User: The target is methylated-DNA--protein-cysteine methyltransferase, from bacteria: MNYYTIAPSPLGEMTLQANDEGILGIWFTTQTTRPDDLGQEDANHPVLGLALTQLNEYFSGKRTQFDLPIAAKGTAFQMQVWQALTTIPYGETWSYQELANTIGNPKAVRAVGLANGKNPVSIVVPCHRVIGKNGKLTGYAGGIERKQWLLERESNQGR

The starting nanobody, numbered sequentially along its chain, is: QVQLQESGGGLVQPGGSLRLSCAASGFTANFFRMSWVRQAPGEGREWVSDISGIRGKTYYADSVKGRFTIARDNVKNTLYLLMDSLKSDDTAVYYCARDKNLFPGGGNYDYWGQGTQVTVSS

Folding the sequences together gives this model.
Amino acid sequence: MNYYTIAPSPLGEMTLQANDEGILGIWFTTQTTRPDDLGQEDANHPVLGLALTQLNEYFSGKRTQFDLPIAAKGTAFQMQVWQALTTIPYGETWSYQELANTIGNPKAVRAVGLANGKNPVSIVVPCHRVIGKNGKLTGYAGGIERKQWLLERESNQGR
Amino acid sequence: QVQLQESGGGLVQPGGSLRLSCAASGFTANFFRMSWVRQAPGEGREWVSDISGIRGKTYYADSVKGRFTIARDNVKNTLYLLMDSLKSDDTAVYYCARDKNLFPGGGNYDYWGQGTQVTVSS
């Protein structure tokens, strides 16, 4: 059974989805990767409540690491990439090449970039911390303005 | 700060019973998949059992099914492994571990306890 809630943030409205095992997704309103069927709205679901508490702490500058059960699903390759993303420290960035190297597939840079863009769990799985080799902000499902905001905030507070 | 601390190991005769405990602090254990993993001398780590999610679904390795029971006490934030009908093959250090729940495939542990020794000796 899937549950969802909708909450405000400094970056606009977020949709959070969970099941009893963990967070399935966090999406901004402009993202097209959010499923149409979200399940039952339940603002009191314990996993959603835990996630909202940590996101509020993150946005207020009080949290630099998330400690949440994540049950996001994808292909084996996608989940390998998403797991590697969680190891990028707050305030740091990796290139797409570094991400490909980390998963042991250094020739798969384009595939890694596609998987990065398919990340269903915004912020908590930090796909915004991956940038182009020339420092260009390329591709972010939540929009480049949100990516820039997140990176600037993490650079200014995590140092 | 996440911490896991195991206790309850010891020396027991074949056919005996033990209860292992894992006290969790710094997080609410019932949100996560929690595991018992064991390591015999000179061997790799072997998954033993999971308890997962807010409904507490349980899973067991074939080698322990029917003899071991995983449980948790949400009030005490403590995980248990109840071990019955112990065999010499169960001799190992038993670890409590927290699974990240990210795929591929479970067993991606981000925190471990220090372990507790179980010795089954005739």

Reply: All structures and binding outcomes here are computational estimates, and none has been measured.

User: What does I54L/N101F do?

Reply: It is predicted to boost binding and becomes the parent sequence. In CDR3, N101 hydrogen-bonds to the target's E21 backbone, whereas F101 lies against target I70 and helix residues W82, Q83 and T86. In CDR2, L54 keeps the contacts with target D20 and P46 and adds V47. Burying more nonpolar surface probably helps, though neither mutation is isolated.

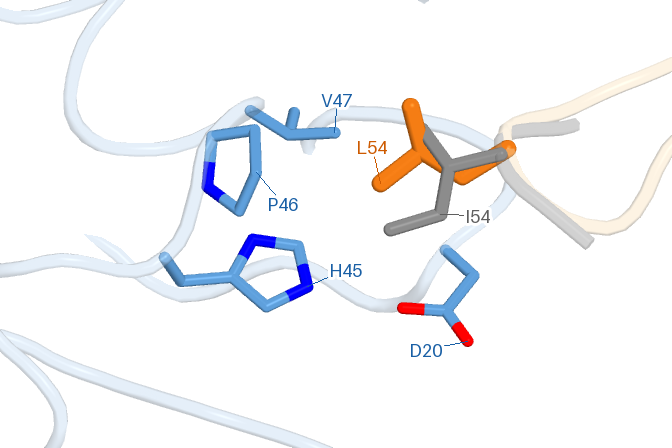
I54L is shown near target D20, H45, P46 and V47, with the old side chain gray, the new orange and the target blue. The close-ups each come from a single predicted structure, whose polar contacts are dashed; the discussion ignores those that don't recur across predictions.

User: What about R98H/F101L/F103A/P104S?

Reply: This variant is far inferior by the score. In the parent sequence, R98 forms a salt bridge with target D67, while F101 and F103 cover the helix around target Q83. Removing that charge and both rings from CDR3 may be costly, but the new placement is too uncertain to describe.

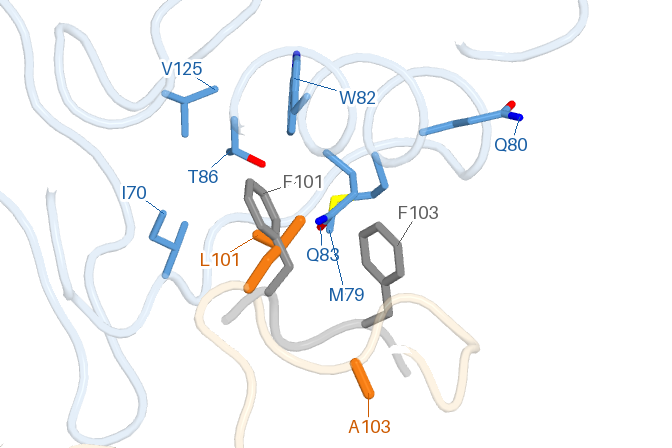
F101L and F103A appear with target I70, M79, W82, Q83 and T86.

User: How does F32Y/S52R/L54F/F101N fare?

Reply: It is predicted to diminish binding greatly. N101 leaves the target's W82 patch for the E21 backbone, and F54 loses target V47. Y32 gains a hydrogen bond to the target's D67 backbone, and R52 rests against target E21 instead of hydrogen-bonding to it. Losing the F101 ring is one plausible cause.

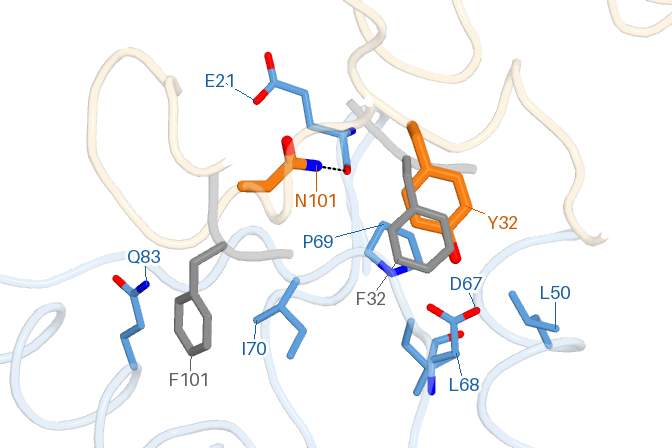
F101N and F32Y are drawn with target E21, D67, L68, P69 and I70.

User: And F31G/L54F?

Reply: By the score, it is far inferior. F31 in CDR1 covers a hydrophobic patch of target P46, V47, L50 and P69, which glycine has no side chain to fill. F54 also loses the backbone hydrogen bond to target D20, so both mutations may contribute.

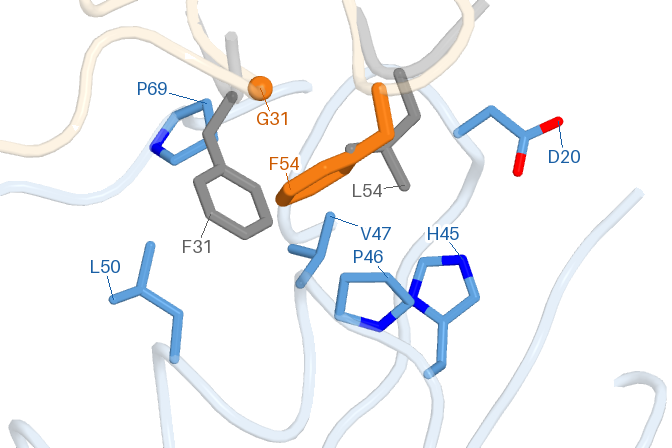
L54F and F31G are shown beside target D20, P46, V47, L50 and P69.

User: What happens with F31V?

Reply: It is superior by the score and is carried forward. Valine gives up target P46 but still meets V47, L50 and P69, suggesting that a smaller hydrophobic group can serve this patch. Elsewhere, binder R55 settles against target D20.

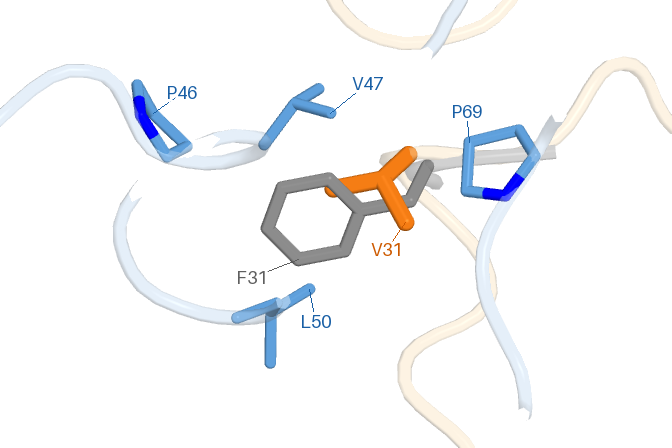
F31V appears among target P46, V47, L50 and P69.

User: How about V31F/S52I/L102A/N108G?

Reply: This set is predicted to boost binding and becomes the parent sequence. F31 regains target P46, and I52 leans on target E21, which serine only grazed. A102 loses target E21 but retains the backbone hydrogen bond to I70 and contact with A71. G108 gives up a hydrogen bond to target Q83. No single mutation can take the credit, especially as valine was favored at 31 when changed alone.

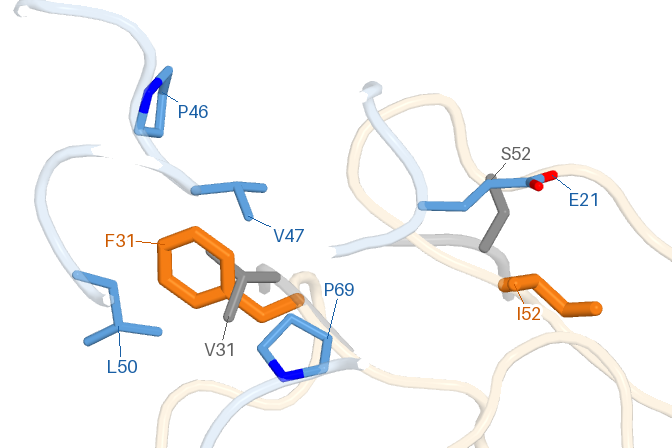
V31F and S52I are drawn with target E21, P46, V47, L50 and P69.

User: What comes of F31V/L54I/F101N/A102Q?

Reply: Predicted binding diminishes sharply. The nanobody shifts, with N101 lying against target P69 and F103 moving onto target I70 and W82 in place of F101. Binder positions 100 and 102 both lose their backbone hydrogen bonds to target I70, suggesting that CDR3 has lost its anchoring.

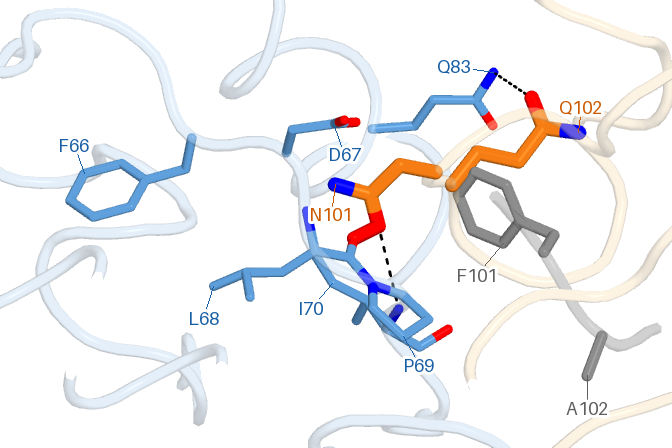
F101N and A102Q are shown near target P69, I70 and Q83, with the old binder laid onto the new pose.

User: What does L54F do alone?

Reply: It is inferior by the score. Like leucine, phenylalanine touches target D20 and P46 and keeps the backbone hydrogen bond to D20, so the contacts do not explain the decline.

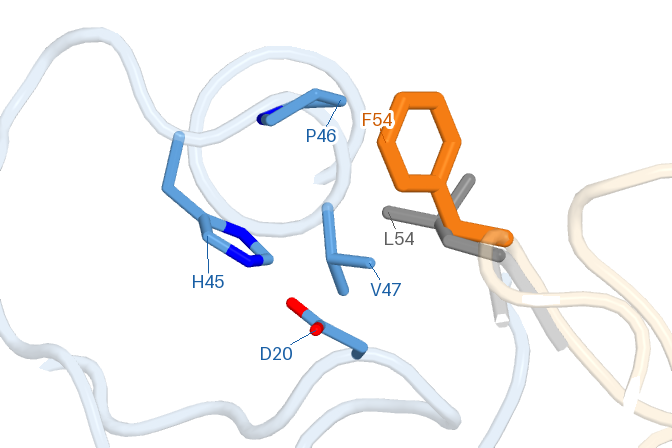
L54F appears beside target D20, H45, P46 and V47.

User: And F101I?

Reply: This mutation is predicted to diminish binding greatly. F101 spans target I70, M79, W82, Q83 and T86, while isoleucine reaches only I70. Binder F103 moves onto target W82 without making up the loss. A shorter, branched side chain apparently cannot replace the broad ring against this helix.

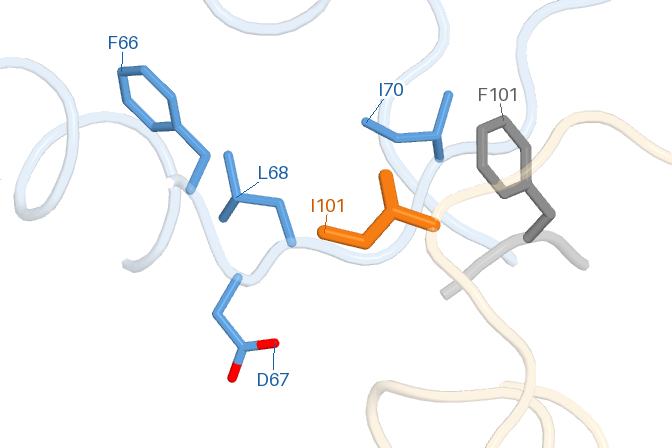
F101I is drawn with target F66, D67, L68 and I70, with the old binder laid onto the new pose.

User: How does G26K/D99E compare?

Reply: It scores as far inferior to the parent sequence. Position 26 only skims target D67 before and after, and position 99 loses a marginal contact with target Q83. These contacts offer little explanation, though altered CDR loop shape is a possibility.

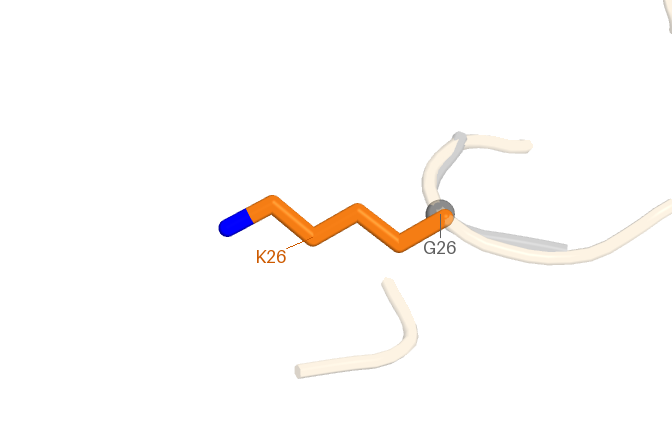
G26K is shown with no target residue close enough to draw.

User: What about F31W/F101Y/F103Q/G105L?

Reply: Binding is expected to diminish substantially. Y101 keeps only target I70 and Q83, W31 loses target P69, and Q103 loses target A71, although L105 picks up target M79. Tyrosine's hydroxyl may suit the largely nonpolar patch poorly, but the accompanying mutations leave that uncertain.

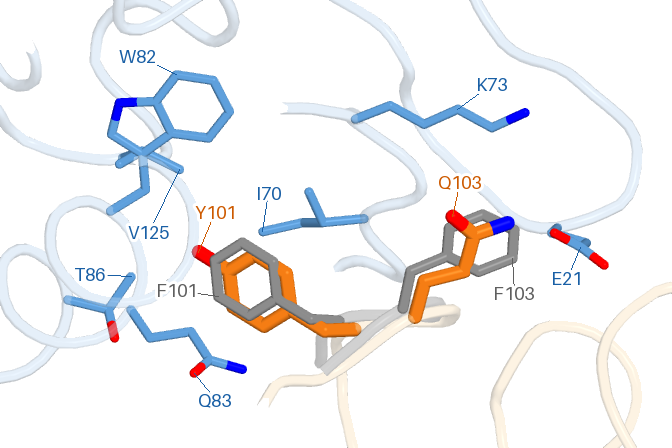
F101Y and F103Q appear with target I70, K73, W82, Q83 and T86.

User: What is the result of L54T/G107P?

Reply: The pair is inferior by the score. T54 adds a hydrogen bond to the target's D20 backbone but gives up leucine's packing against D20 and P46, possibly a poor trade. P107 loses a faint contact with target Q83 and could also constrain CDR3.

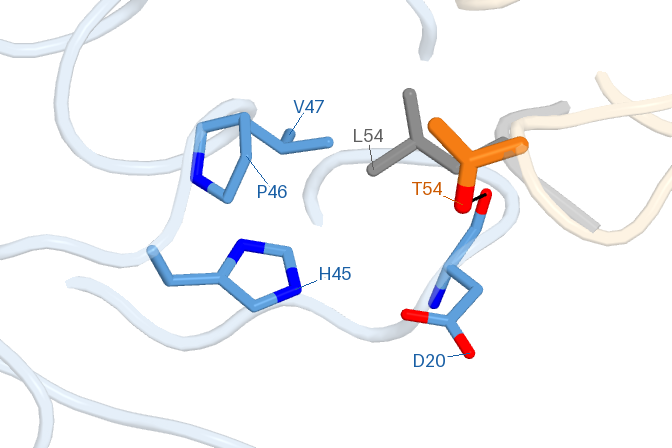
L54T is drawn near target D20, H45, P46 and V47.

User: And F32T?

Reply: It is predicted to diminish binding markedly. The F32 ring in CDR1 lies along target loop residues D67, L68 and P69, whereas threonine makes no lasting contact. It is probably too short to reach them.

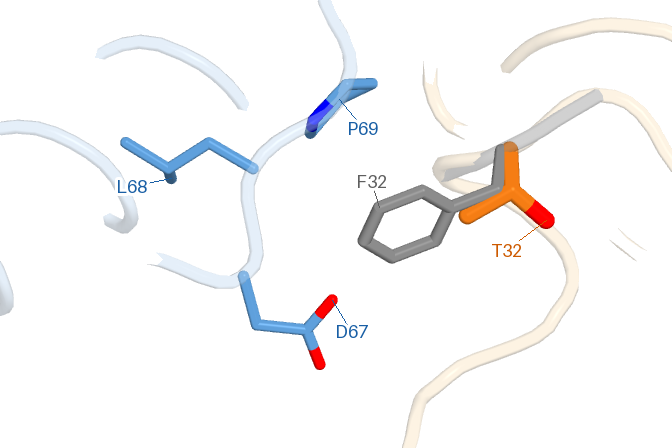
F32T is shown with target D67, L68 and P69.

User: How does L54I/K100P do?

Reply: By the score, it is inferior. P100 keeps the backbone hydrogen bond with target I70 but loses lysine's bond to the target's F66 backbone, consistent with proline having no hydrogen to donate. I54 still bonds to target D20 but no longer nestles against it. Either loss could matter.

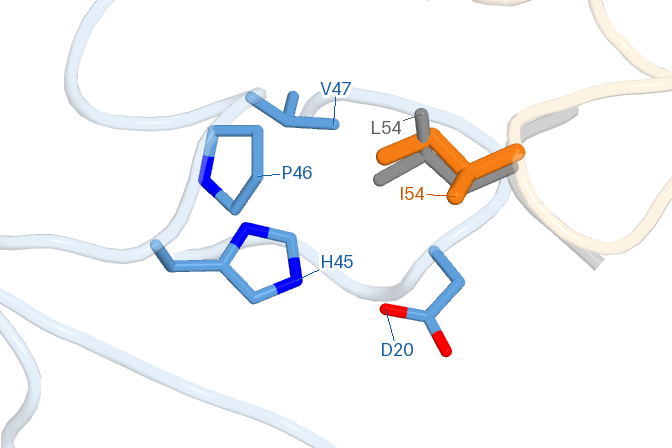
L54I appears next to target D20, H45, P46 and V47.

User: What does A102I change?

Reply: The variant is far inferior by the score. Isoleucine preserves the backbone bond to target I70 and contact with A71, and adds E21. The contacts do not explain this result. Bulk or branching beside the bonded backbone might cause strain, although leucine made the same contacts in an earlier parent sequence.

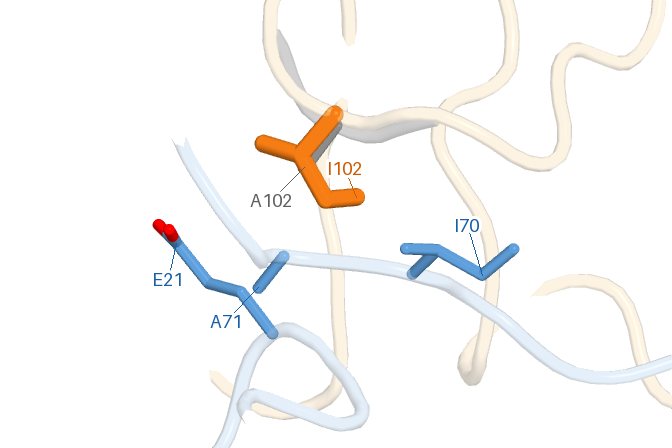
A102I is drawn with target E21, I70 and A71.

User: What about K57R/F101L?

Reply: Predicted binding is greatly diminished. Position 57 hardly reaches target E21 with either side chain. L101 holds target I70 and T86 but loses M79, W82 and Q83. The missing ring is the likelier cause, given F101I, though this pair does not isolate it.

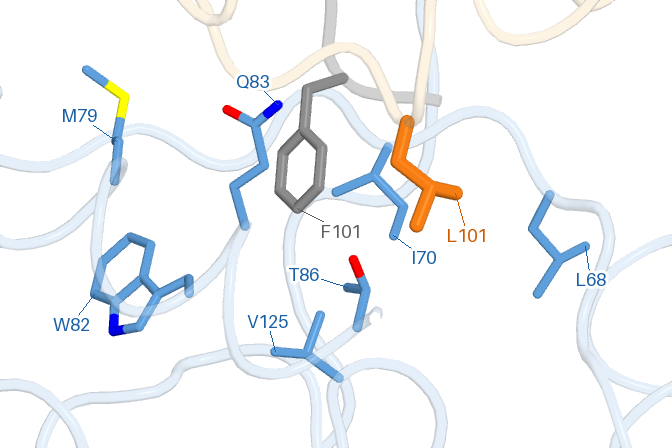
F101L is shown among target I70, M79, W82, Q83 and T86.

User: Which design is best overall, and what does this target want from a binder?

Reply: The best carries S52I/I54L/N101F/L102A/N108G and is far superior to the start by the score, with a confidently predicted interface: QVQLQESGGGLVQPGGSLRLSCAASGFTANFFRMSWVRQAPGEGREWVSDIIGLRGKTYYADSVKGRFTIARDNVKNTLYLLMDSLKSDDTAVYYCARDKFAFPGGGGYDYWGQGTQVTVSS

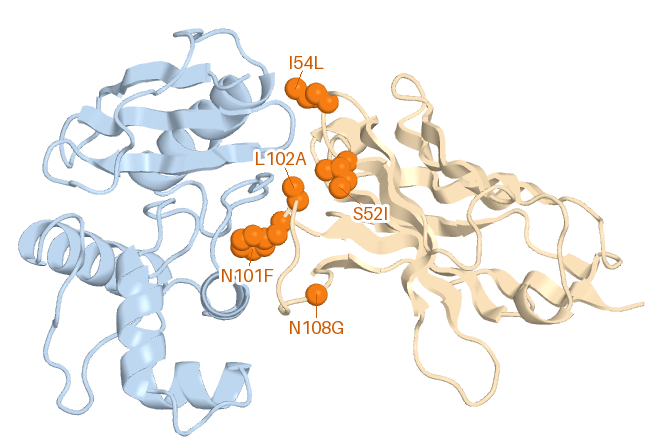
The final complex shows the target in pale blue and the binder in pale orange, with side chains that differ from the start as orange spheres.

Reply: The predictions most clearly favor phenylalanine at binder position 101, against target I70 and the W82 helix, and at 32, along target D67 to P69. Position 31 suits valine or phenylalanine on the target's hydrophobic V47 and L50 patch, and 54 suits leucine beside target D20 and P46.

The favored design also keeps backbone hydrogen bonds from K100 and A102 to target I70, and salt bridges from R55 and R98 to target D20 and D67 respectively, though neither bridge is tested alone. The predictions argue against removing the ring at 32 or 101, and against phenylalanine at 54 or isoleucine at 102. Glycine at 31 and proline at 100 also look unfavorable, but only on the evidence of combined mutations.